Nanobody design against a VapC family toxin

The target is a type II toxin-antitoxin system VapC family toxin from Verrucomicrobiales: MKLLLDTCAALWWWDGSSRLSAAAEAALEEQSNEVALHQVTFLEIAIKHSRGKLGIPKAPQALVAEALEEYELAYHRLGDRDIVRLATLPLHHRDPFDRLLIAHALEHSLTVVTSDSKFAEYGVSVLW

The starting nanobody, numbered sequentially along its chain: EVQLVESGGGLVQAGGSLRLSCVASGIRSRLYYMAWYRQPPGNERDWVATIWFKFTTYADSVKGRFTVSRDNAKNTLYLQMNSLEPEDTATYYCWDRRRQIWGQGTLVTVSS

The two are predicted to dock like this:
């Protein structure tokens, strides 16, 4: 499977949190699966850090760089096709970060690892 | 069933060194956020060191003397203890944050 992390799932996975479901952990640790981190997640981490809401004692760049190396993640950047796809999404969510992840997942046929059931309302594959 | 088993404790003279190991068995996934604690005789369990990714943190009392590390291929956490002092005498435990489990402990006795 080709997996895309949402921000909460990424942070819970990296922190070893029990909030990460057993199914999500199994899929993320499966060697045949490709796991991607999107640049939008890095942006969201940076914003949370700047507001003192991240709860992790590392600068966002150091955290993301170590996670990319440790977990051998594919790093996906925001592209114009994602932005165009975003414009056509139904208005189920107001959060622009979630909408960009959904647009990217639809554009590239990715399964989103997320605990948020609202992602499925866009027709994106969800794993939790 | 997931278990943590510490080893490497024993009797050592002050100024000596020991290396503790904590082997995780019955797991399929990586060791993420792991820590060492110690319980001196008649006292509460105190934090010693934490490892998360390559990031390590230490209690002030052990900085510069102790080094935490891990080998993910062996599911093993290590604590290298150098320049041991009698105050380091304790039962040492490893702890797995994700699973909220402790090992059985390994006794370290530092004689003067």
């Amino acid at each position: 499977m080709k997996l895309l992390l949402d921000t909460c799932a990424a942070l819970w996975w990296w922190d070893g949190s029990s909030r990460l479901s057993a199914a999500a952990e199994a899929a993320l640790e499966e060697q045949s699966n490709e796991v991607a981190l999107h640049q939008v997640t890095f942006l969201e981490i940076a914003i949370k850090h700047s507001r003192g809401k991240l709860g992790i004692p590392k600068a966002p760049q150091a955290l993301v760089a170590e996670a990319l190396e440790e977990y051998e993640l594919a790093y996906h950047r925001l592209g114009d096709r994602d932005i165009v796809r975003l414009a056509t999404l139904p208005l189920h969510h107001r959060d622009p970060f979630d909408r960009l992840l959904i647009a990217h997942a639809l554009e590239h046929s990715l399964t989103v690892v997320t605990s948020d059931s609202k992602f499925a309302e866009y027709g994106v594959s969800v794993l939790w | 069933e997931v278990q943590l088993v510490e080893s490497g404790g024993g009797l050592v003279q002050a100024g000596g060194s020991l290396r503790l190991s904590c082997v995780a068995s019955g797991i399929r996934s990586r060791l993420y956020y792991m820590a060492w604690y110690r319980q001196p005789p008649g006292n509460e369990r105190d934090w010693v060191a934490t490892i998360w990714f390559k990031f390590t943190t230490y209690a002030d009392s052990v900085k510069g003397r102790f080094t935490v590390s891990r080998d993910n291929a062996k599911n093993t956490l290590y604590l290298q203890m150098n320049s041991l002092e009698p105050e380091d005498t304790a039962t040492y435990y490893c702890w797995d944050r994700r699973r909220q489990i402790w090992g059985q402990g390994t006794l370290v006795t530092v004689s003067s």

All structures and binding outcomes here are computed predictions, not assay results.

Q: What happens with tryptophan in place of Phe55, in the nanobody's CDR2?

A: Predicted binding is about the same, so the starting design remains the reference for comparison. Phenylalanine rests against the target's Lys58 and Glu66. The larger ring also reaches Ala62, while the nanobody's Lys54 switches its salt bridge from Glu69 to Glu66, with no evident net benefit.

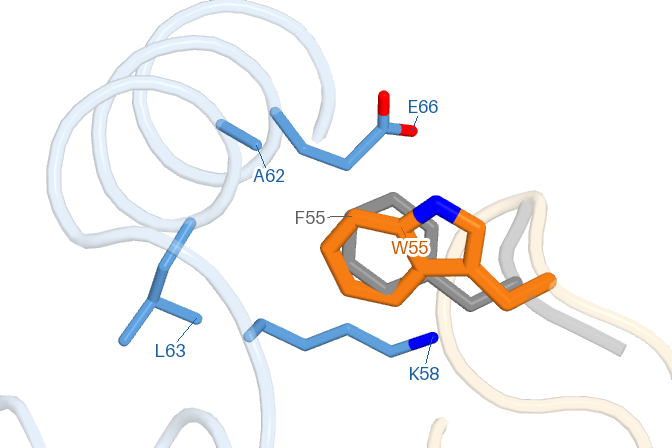
Tryptophan in place of Phe55 near target Lys58, Ala62, Leu63 and Glu66, with the old side chain gray, the new one orange and the target's residues blue. Here and below, any dashes link polar atoms that lie close in one sampled model; the text follows the consensus of the predictions, so the two can differ.

Q: What about the same tryptophan in place of Phe55, together with glycine in place of Ser29 in CDR1?

A: This design is predicted to bind better and becomes the reference. Trp55 now also meets the target's Leu63, while glycine gives up serine's hydrogen bond to target Glu25. Since tryptophan alone made little difference, glycine probably contributes, alone or through the pairing, though its own contacts do not show how.

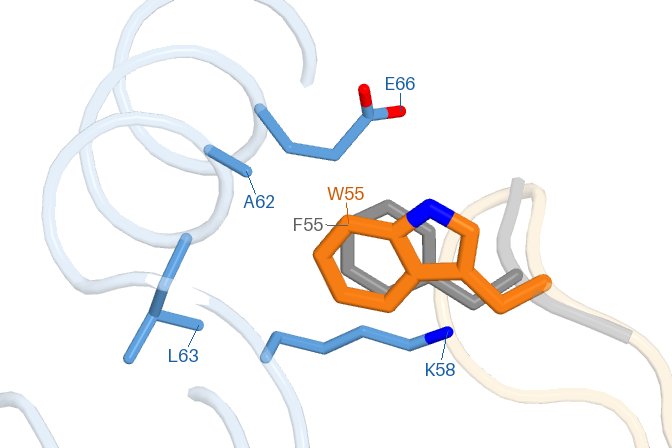
Tryptophan in place of Phe55 beside target Lys58, Ala62, Leu63 and Glu66.

Q: How does the nanobody fare with valine in place of Trp52 and glutamate in place of Trp55 in CDR2, plus phenylalanine in place of Arg97 in CDR3?

A: It is predicted to bind far worse, with no reliable placement on the target. In the reference, Trp52 hydrogen-bonds to the backbone of target Trp14 and lies against Ile56 and Leu63, while Arg97 pairs with Asp15. The changes remove two large rings and a positive charge and put an acid near target Glu66. Any of these could be responsible.

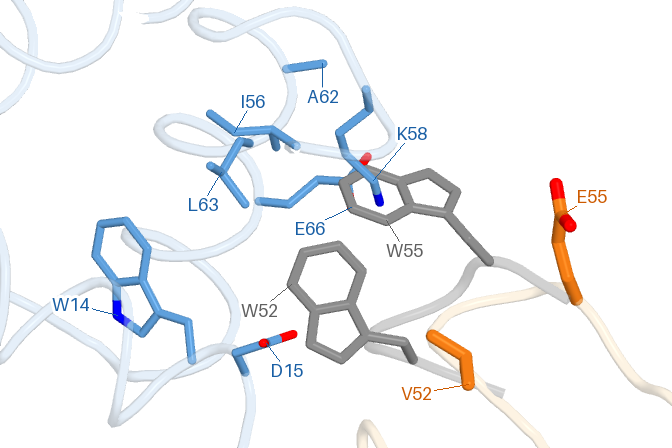
Valine in place of Trp52 and glutamate in place of Trp55, with target Trp14, Ile56, Lys58, Leu63 and Glu66.

Q: What does tyrosine in place of Phe53 do in CDR2?

A: Predicted binding is far worse, and no dependable complex emerges. Phe53 nestles among the target's helical residues Trp14, Glu66, Ala67, Glu70 and Tyr71. Tyrosine adds only a hydroxyl, which suggests that this site lacks room for it or cannot satisfy a buried polar group.

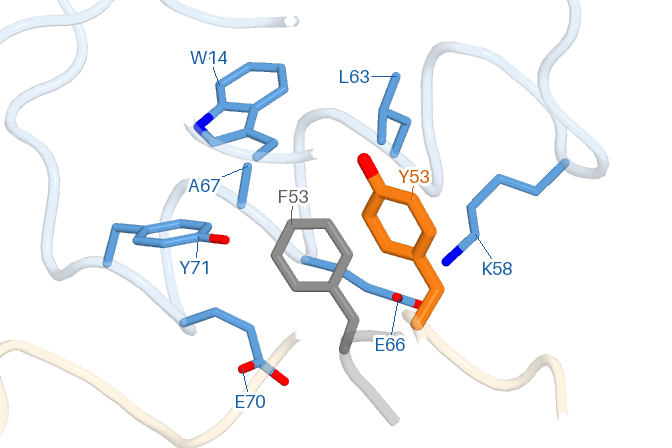
Tyrosine in place of Phe53 among target Trp14, Glu66, Ala67, Glu70 and Tyr71.

Q: And lysine in place of Arg97 in CDR3?

A: The design is predicted to bind better, making it the new reference. Both side chains form a salt bridge with the target's Asp15. Lysine's smaller charged tip may fit more easily there, but the contacts do not explain the gain.

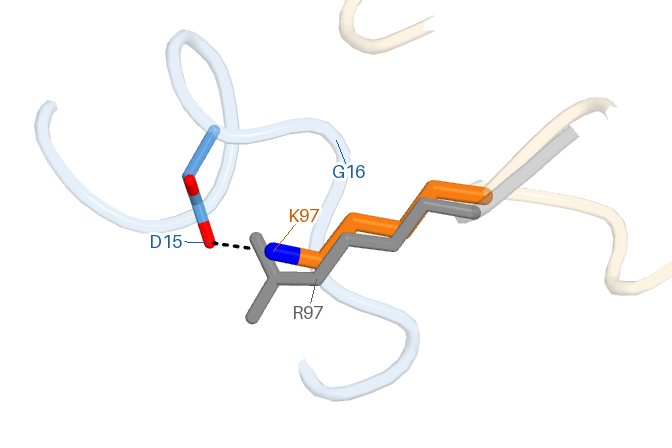
Lysine in place of Arg97 beside target Asp15 and Gly16.

Q: What comes of serine in place of Gly29 and isoleucine in place of Tyr32 in CDR1, with asparagine in place of Gln100 in CDR3?

A: The trio is predicted to bind better and is carried forward. Ser29 recovers its hydrogen bond to the target's Glu25. Tyr32 had hydrogen-bonded to target Trp13, Glu25 and Glu29, whereas the compact, nonpolar isoleucine sits against Glu70 and Tyr71. The nanobody's Arg30 also gains a salt bridge to Glu70, and position 100 has no lasting target contact either way. CDR1 may settle better against the helix bearing Glu70, though no single change can take the credit.

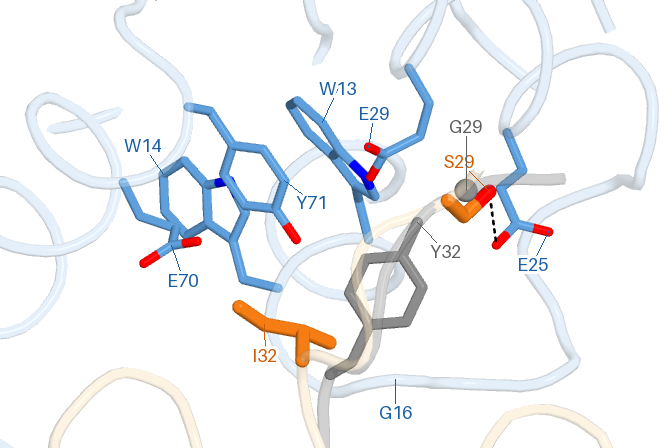
Isoleucine in place of Tyr32 and serine in place of Gly29, with target Trp13, Glu25, Glu29, Glu70 and Tyr71.

Q: What follows from arginine in place of Ile32, leucine in place of Phe53 and lysine in place of Thr57 in CDR2?

A: This design is predicted to bind far worse, and its position on the target is uncertain. Thr57 had no stable contact to lose, but Ile32 and Phe53 both lean on the target's Glu70 and Tyr71. Putting a long, charged side chain at one position and removing the ring at the other may disrupt that shared patch.

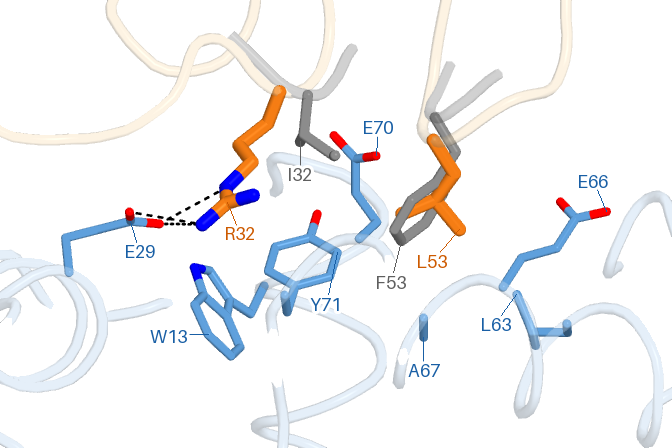
Leucine in place of Phe53 and arginine in place of Ile32, near target Glu29, Glu66, Glu70 and Tyr71.

Q: How do leucine in place of Lys97 and valine in place of Arg98 affect binding through CDR3?

A: The prediction is far worse, with no trustworthy binding arrangement. Lys97 pairs with the target's Asp15, while Arg98 pairs with Glu25 and hydrogen-bonds to the backbone at Trp13, Gly16 and Ser17. Hydrocarbon side chains can supply neither charge nor hydrogen bonds, which probably matters on such a polar surface.

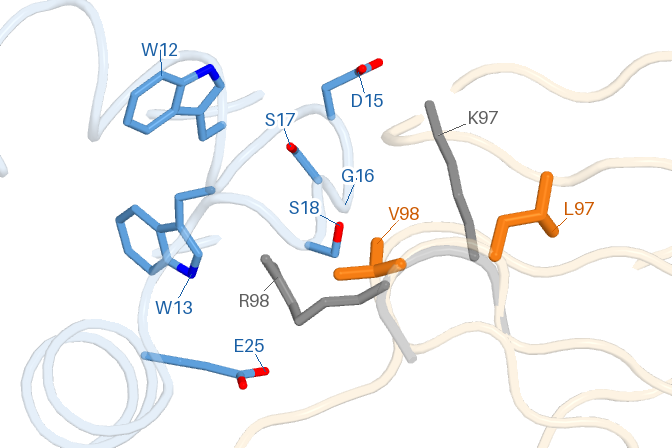
Valine in place of Arg98 and leucine in place of Lys97, laid onto the earlier design's pose near target Trp13, Asp15, Gly16, Ser17 and Glu25.

Q: What if CDR2 has isoleucine in place of Phe53 and phenylalanine in place of Trp55?

A: The nanobody is predicted to bind far worse and finds no convincing fit. Phe55 did about as well as tryptophan in the starting design, so suspicion falls on Ile53. Its branched shape may be a poor substitute for a flat ring between the target's Trp14 and Tyr71.

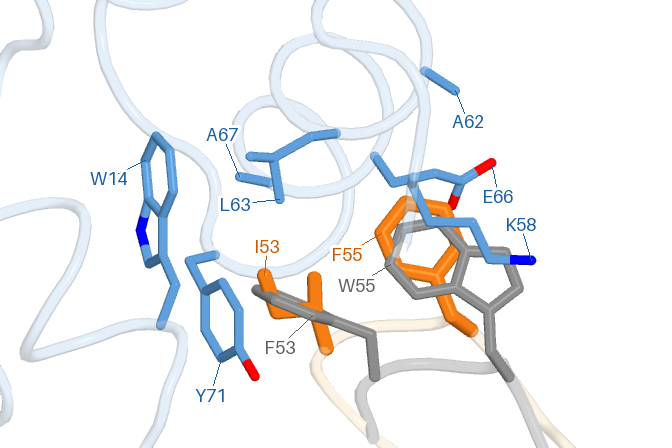
Isoleucine in place of Phe53 and phenylalanine in place of Trp55, with target Trp14, Lys58, Glu66 and Tyr71.

Q: What is the effect of serine in place of Arg28, threonine in place of Ser29 and alanine in place of Met34, all in CDR1?

A: Together they are predicted to bind better, and this becomes the reference. Threonine keeps serine's hydrogen bond to the target's Glu25 and its contact with Glu29. Arg28 only grazed the target, and neither Ser28 nor either residue at 34 touches it consistently. The nanobody's Lys97 gains contact with target Gly16, but such modest differences leave the improvement largely unexplained.

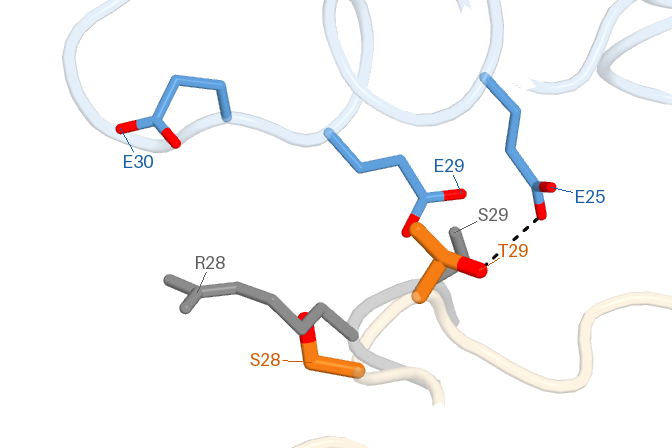
Threonine in place of Ser29 and serine in place of Arg28, beside target Glu25, Glu29 and Glu30.

Q: What about histidine in place of Phe53, arginine in place of Lys97 and lysine in place of Arg98?

A: Binding is predicted to be far worse, without a well-defined complex. Arg97 was workable earlier, making the other changes likelier causes. Histidine brings a smaller, polar ring to the site beside target Trp14. Lys98 keeps the charge but lacks arginine's broad tip, which can bind Glu25 and the target backbone at once.

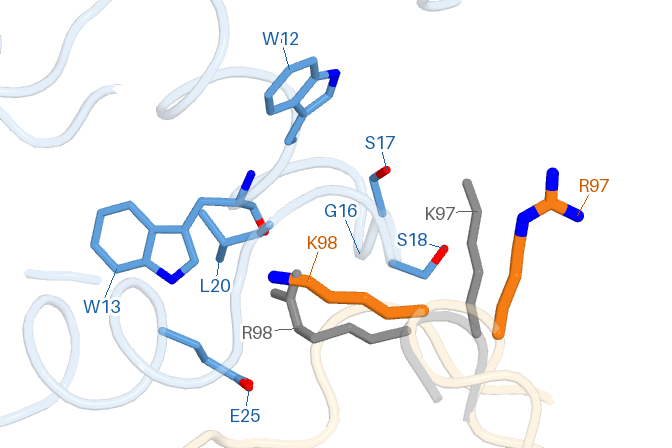
Lysine in place of Arg98 and arginine in place of Lys97, laid onto the earlier design's pose near target Trp13, Gly16, Ser17 and Glu25.

Q: How does a design do with serine in place of Ile27 in CDR1, leucine in place of Phe53 and alanine in place of Trp55?

A: It is predicted to bind far worse. Leu53 touches the target's Lys58, Glu66 and Tyr71 but loses Trp14, Ala67 and Glu70, and Ala55 hardly reaches the surface. Position 27 stays out of regular contact, while the nanobody's Thr29 lets go of target Glu25 and Glu29. New salt bridges elsewhere apparently cannot make up for these losses.

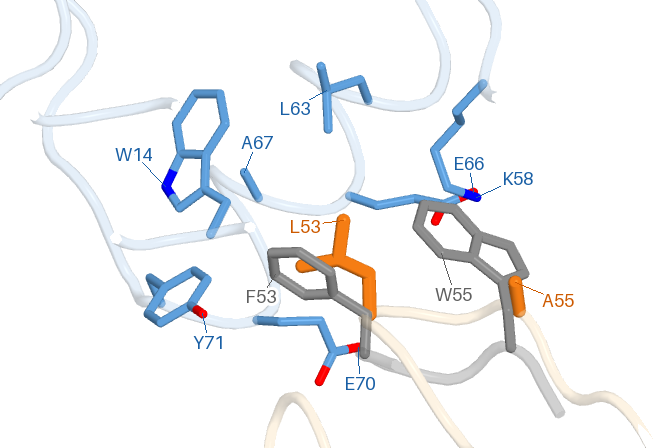
Leucine in place of Phe53 and alanine in place of Trp55, with target Trp14, Lys58, Glu66, Ala67, Glu70 and Tyr71.

Q: What does threonine in place of Arg30 do in CDR1?

A: This one change is predicted to make binding far worse, leaving no credible placement. Arg30 forms salt bridges to the target's Glu29 and Glu70 and lies against Tyr71. Threonine is short and neutral, so it presumably cannot span those acidic residues.

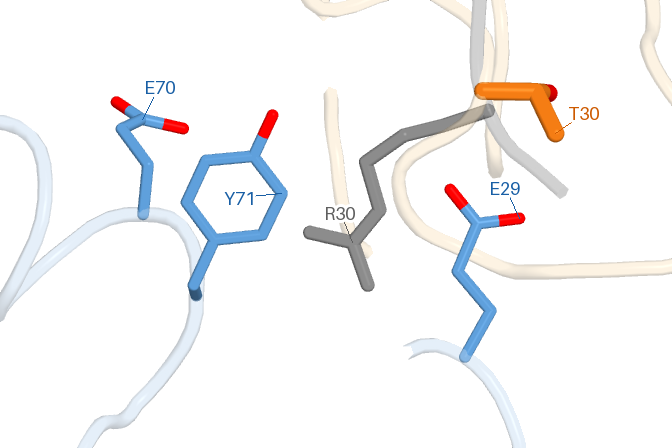
Threonine in place of Arg30 near target Glu29, Glu70 and Tyr71.

Q: And histidine in place of Arg30, with phenylalanine in place of Trp55 and isoleucine in place of Thr56 in CDR2?

A: Again the design is predicted to bind far worse, with its orientation unresolved. Phe55 was tolerated before, and Thr56 makes no persistent target contact. Histidine is the likeliest cause because, like threonine, it is shorter than arginine and mostly uncharged.

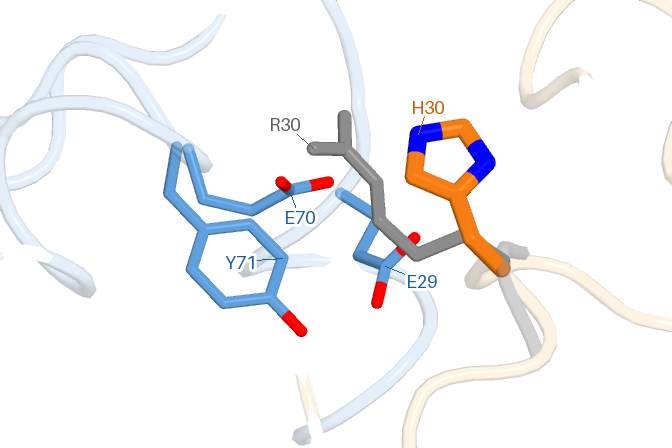
Histidine in place of Arg30, laid onto the earlier design's pose beside target Glu29, Glu70 and Tyr71.

Q: What happens with glutamine in place of Thr29 and leucine in place of Ile32?

A: Predicted binding is far worse, and the complex cannot be modelled reliably. Glutamine may be too long to reproduce threonine's fit against the target's Glu25, and leucine branches differently from the isoleucine beside Tyr71. The two effects cannot be separated.

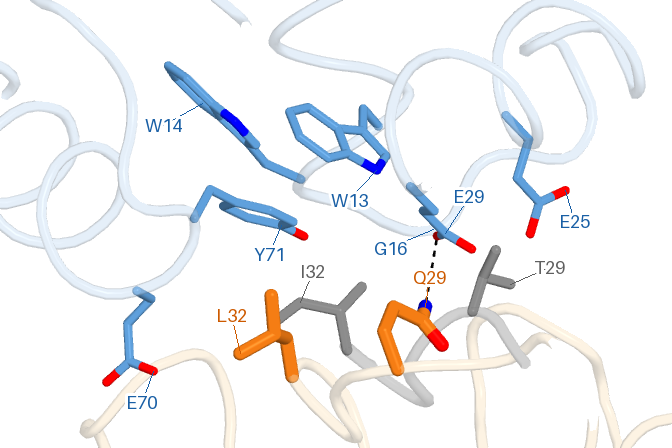
Leucine in place of Ile32 and glutamine in place of Thr29, with target Glu25, Glu29, Glu70 and Tyr71.

Q: What results from phenylalanine in place of Thr29, arginine in place of Ile32 and lysine in place of Arg99 in CDR3?

A: The combination is predicted to bind far worse. Lys99 preserves a salt bridge to the target's Glu25, but Phe29 loses threonine's contacts. Arg32 leaves target Glu70 and Tyr71 to pair with Glu25 and Glu29, while the nanobody's Arg30 loses its bonds to Glu29. The added charge may simply displace a more useful interaction.

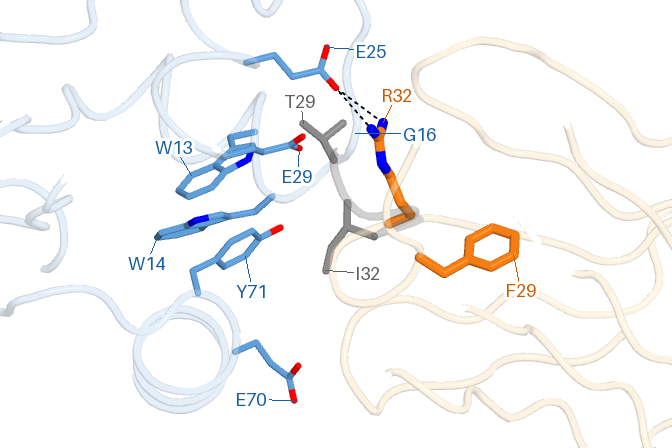
Arginine in place of Ile32 and phenylalanine in place of Thr29, with target Glu25, Glu29, Glu70 and Tyr71.

The best design overall carries Ser28, Thr29, Ile32, Ala34, Trp55, Lys97 and Asn100. It has a confidently modelled interface and is predicted to bind far better than the starting nanobody.

Its sequence is: EVQLVESGGGLVQAGGSLRLSCVASGISTRLIYAAWYRQPPGNERDWVATIWFKWTTYADSVKGRFTVSRDNAKNTLYLQMNSLEPEDTATYYCWDKRRNIWGQGTLVTVSS

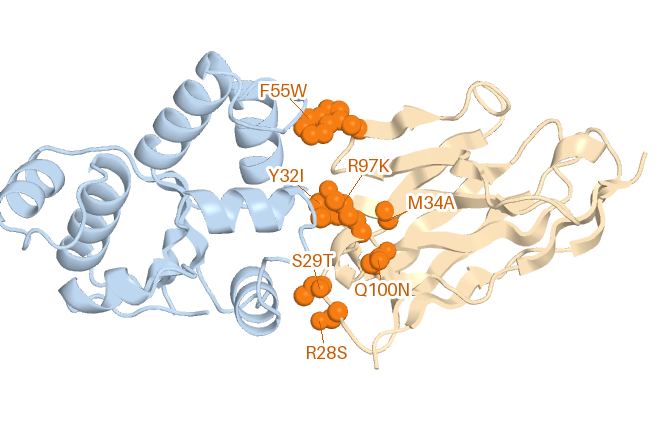
The whole final complex, with the target pale blue, the nanobody pale orange and side chains that differ from the start as orange spheres.

Against this target, the predictions favor well-placed positive charges around an aromatic core. The charges are the nanobody's Arg30 between target Glu29 and Glu70, Lys97 at Asp15, and Arg98 at Glu25 and the neighboring loop. The core is the nanobody's Phe53 between target Trp14 and Tyr71, flanked by Trp52 and an aromatic ring at 55. In CDR1, the favored designs have a small residue at 29 and isoleucine at 32.

The clearest things to avoid, from single changes, are a hydroxyl on Phe53 and a short, neutral replacement for Arg30. Combined changes also argue against other replacements at 53, bulk at 29, arginine at 32, and stripping the rings from CDR2 or the charges from CDR3.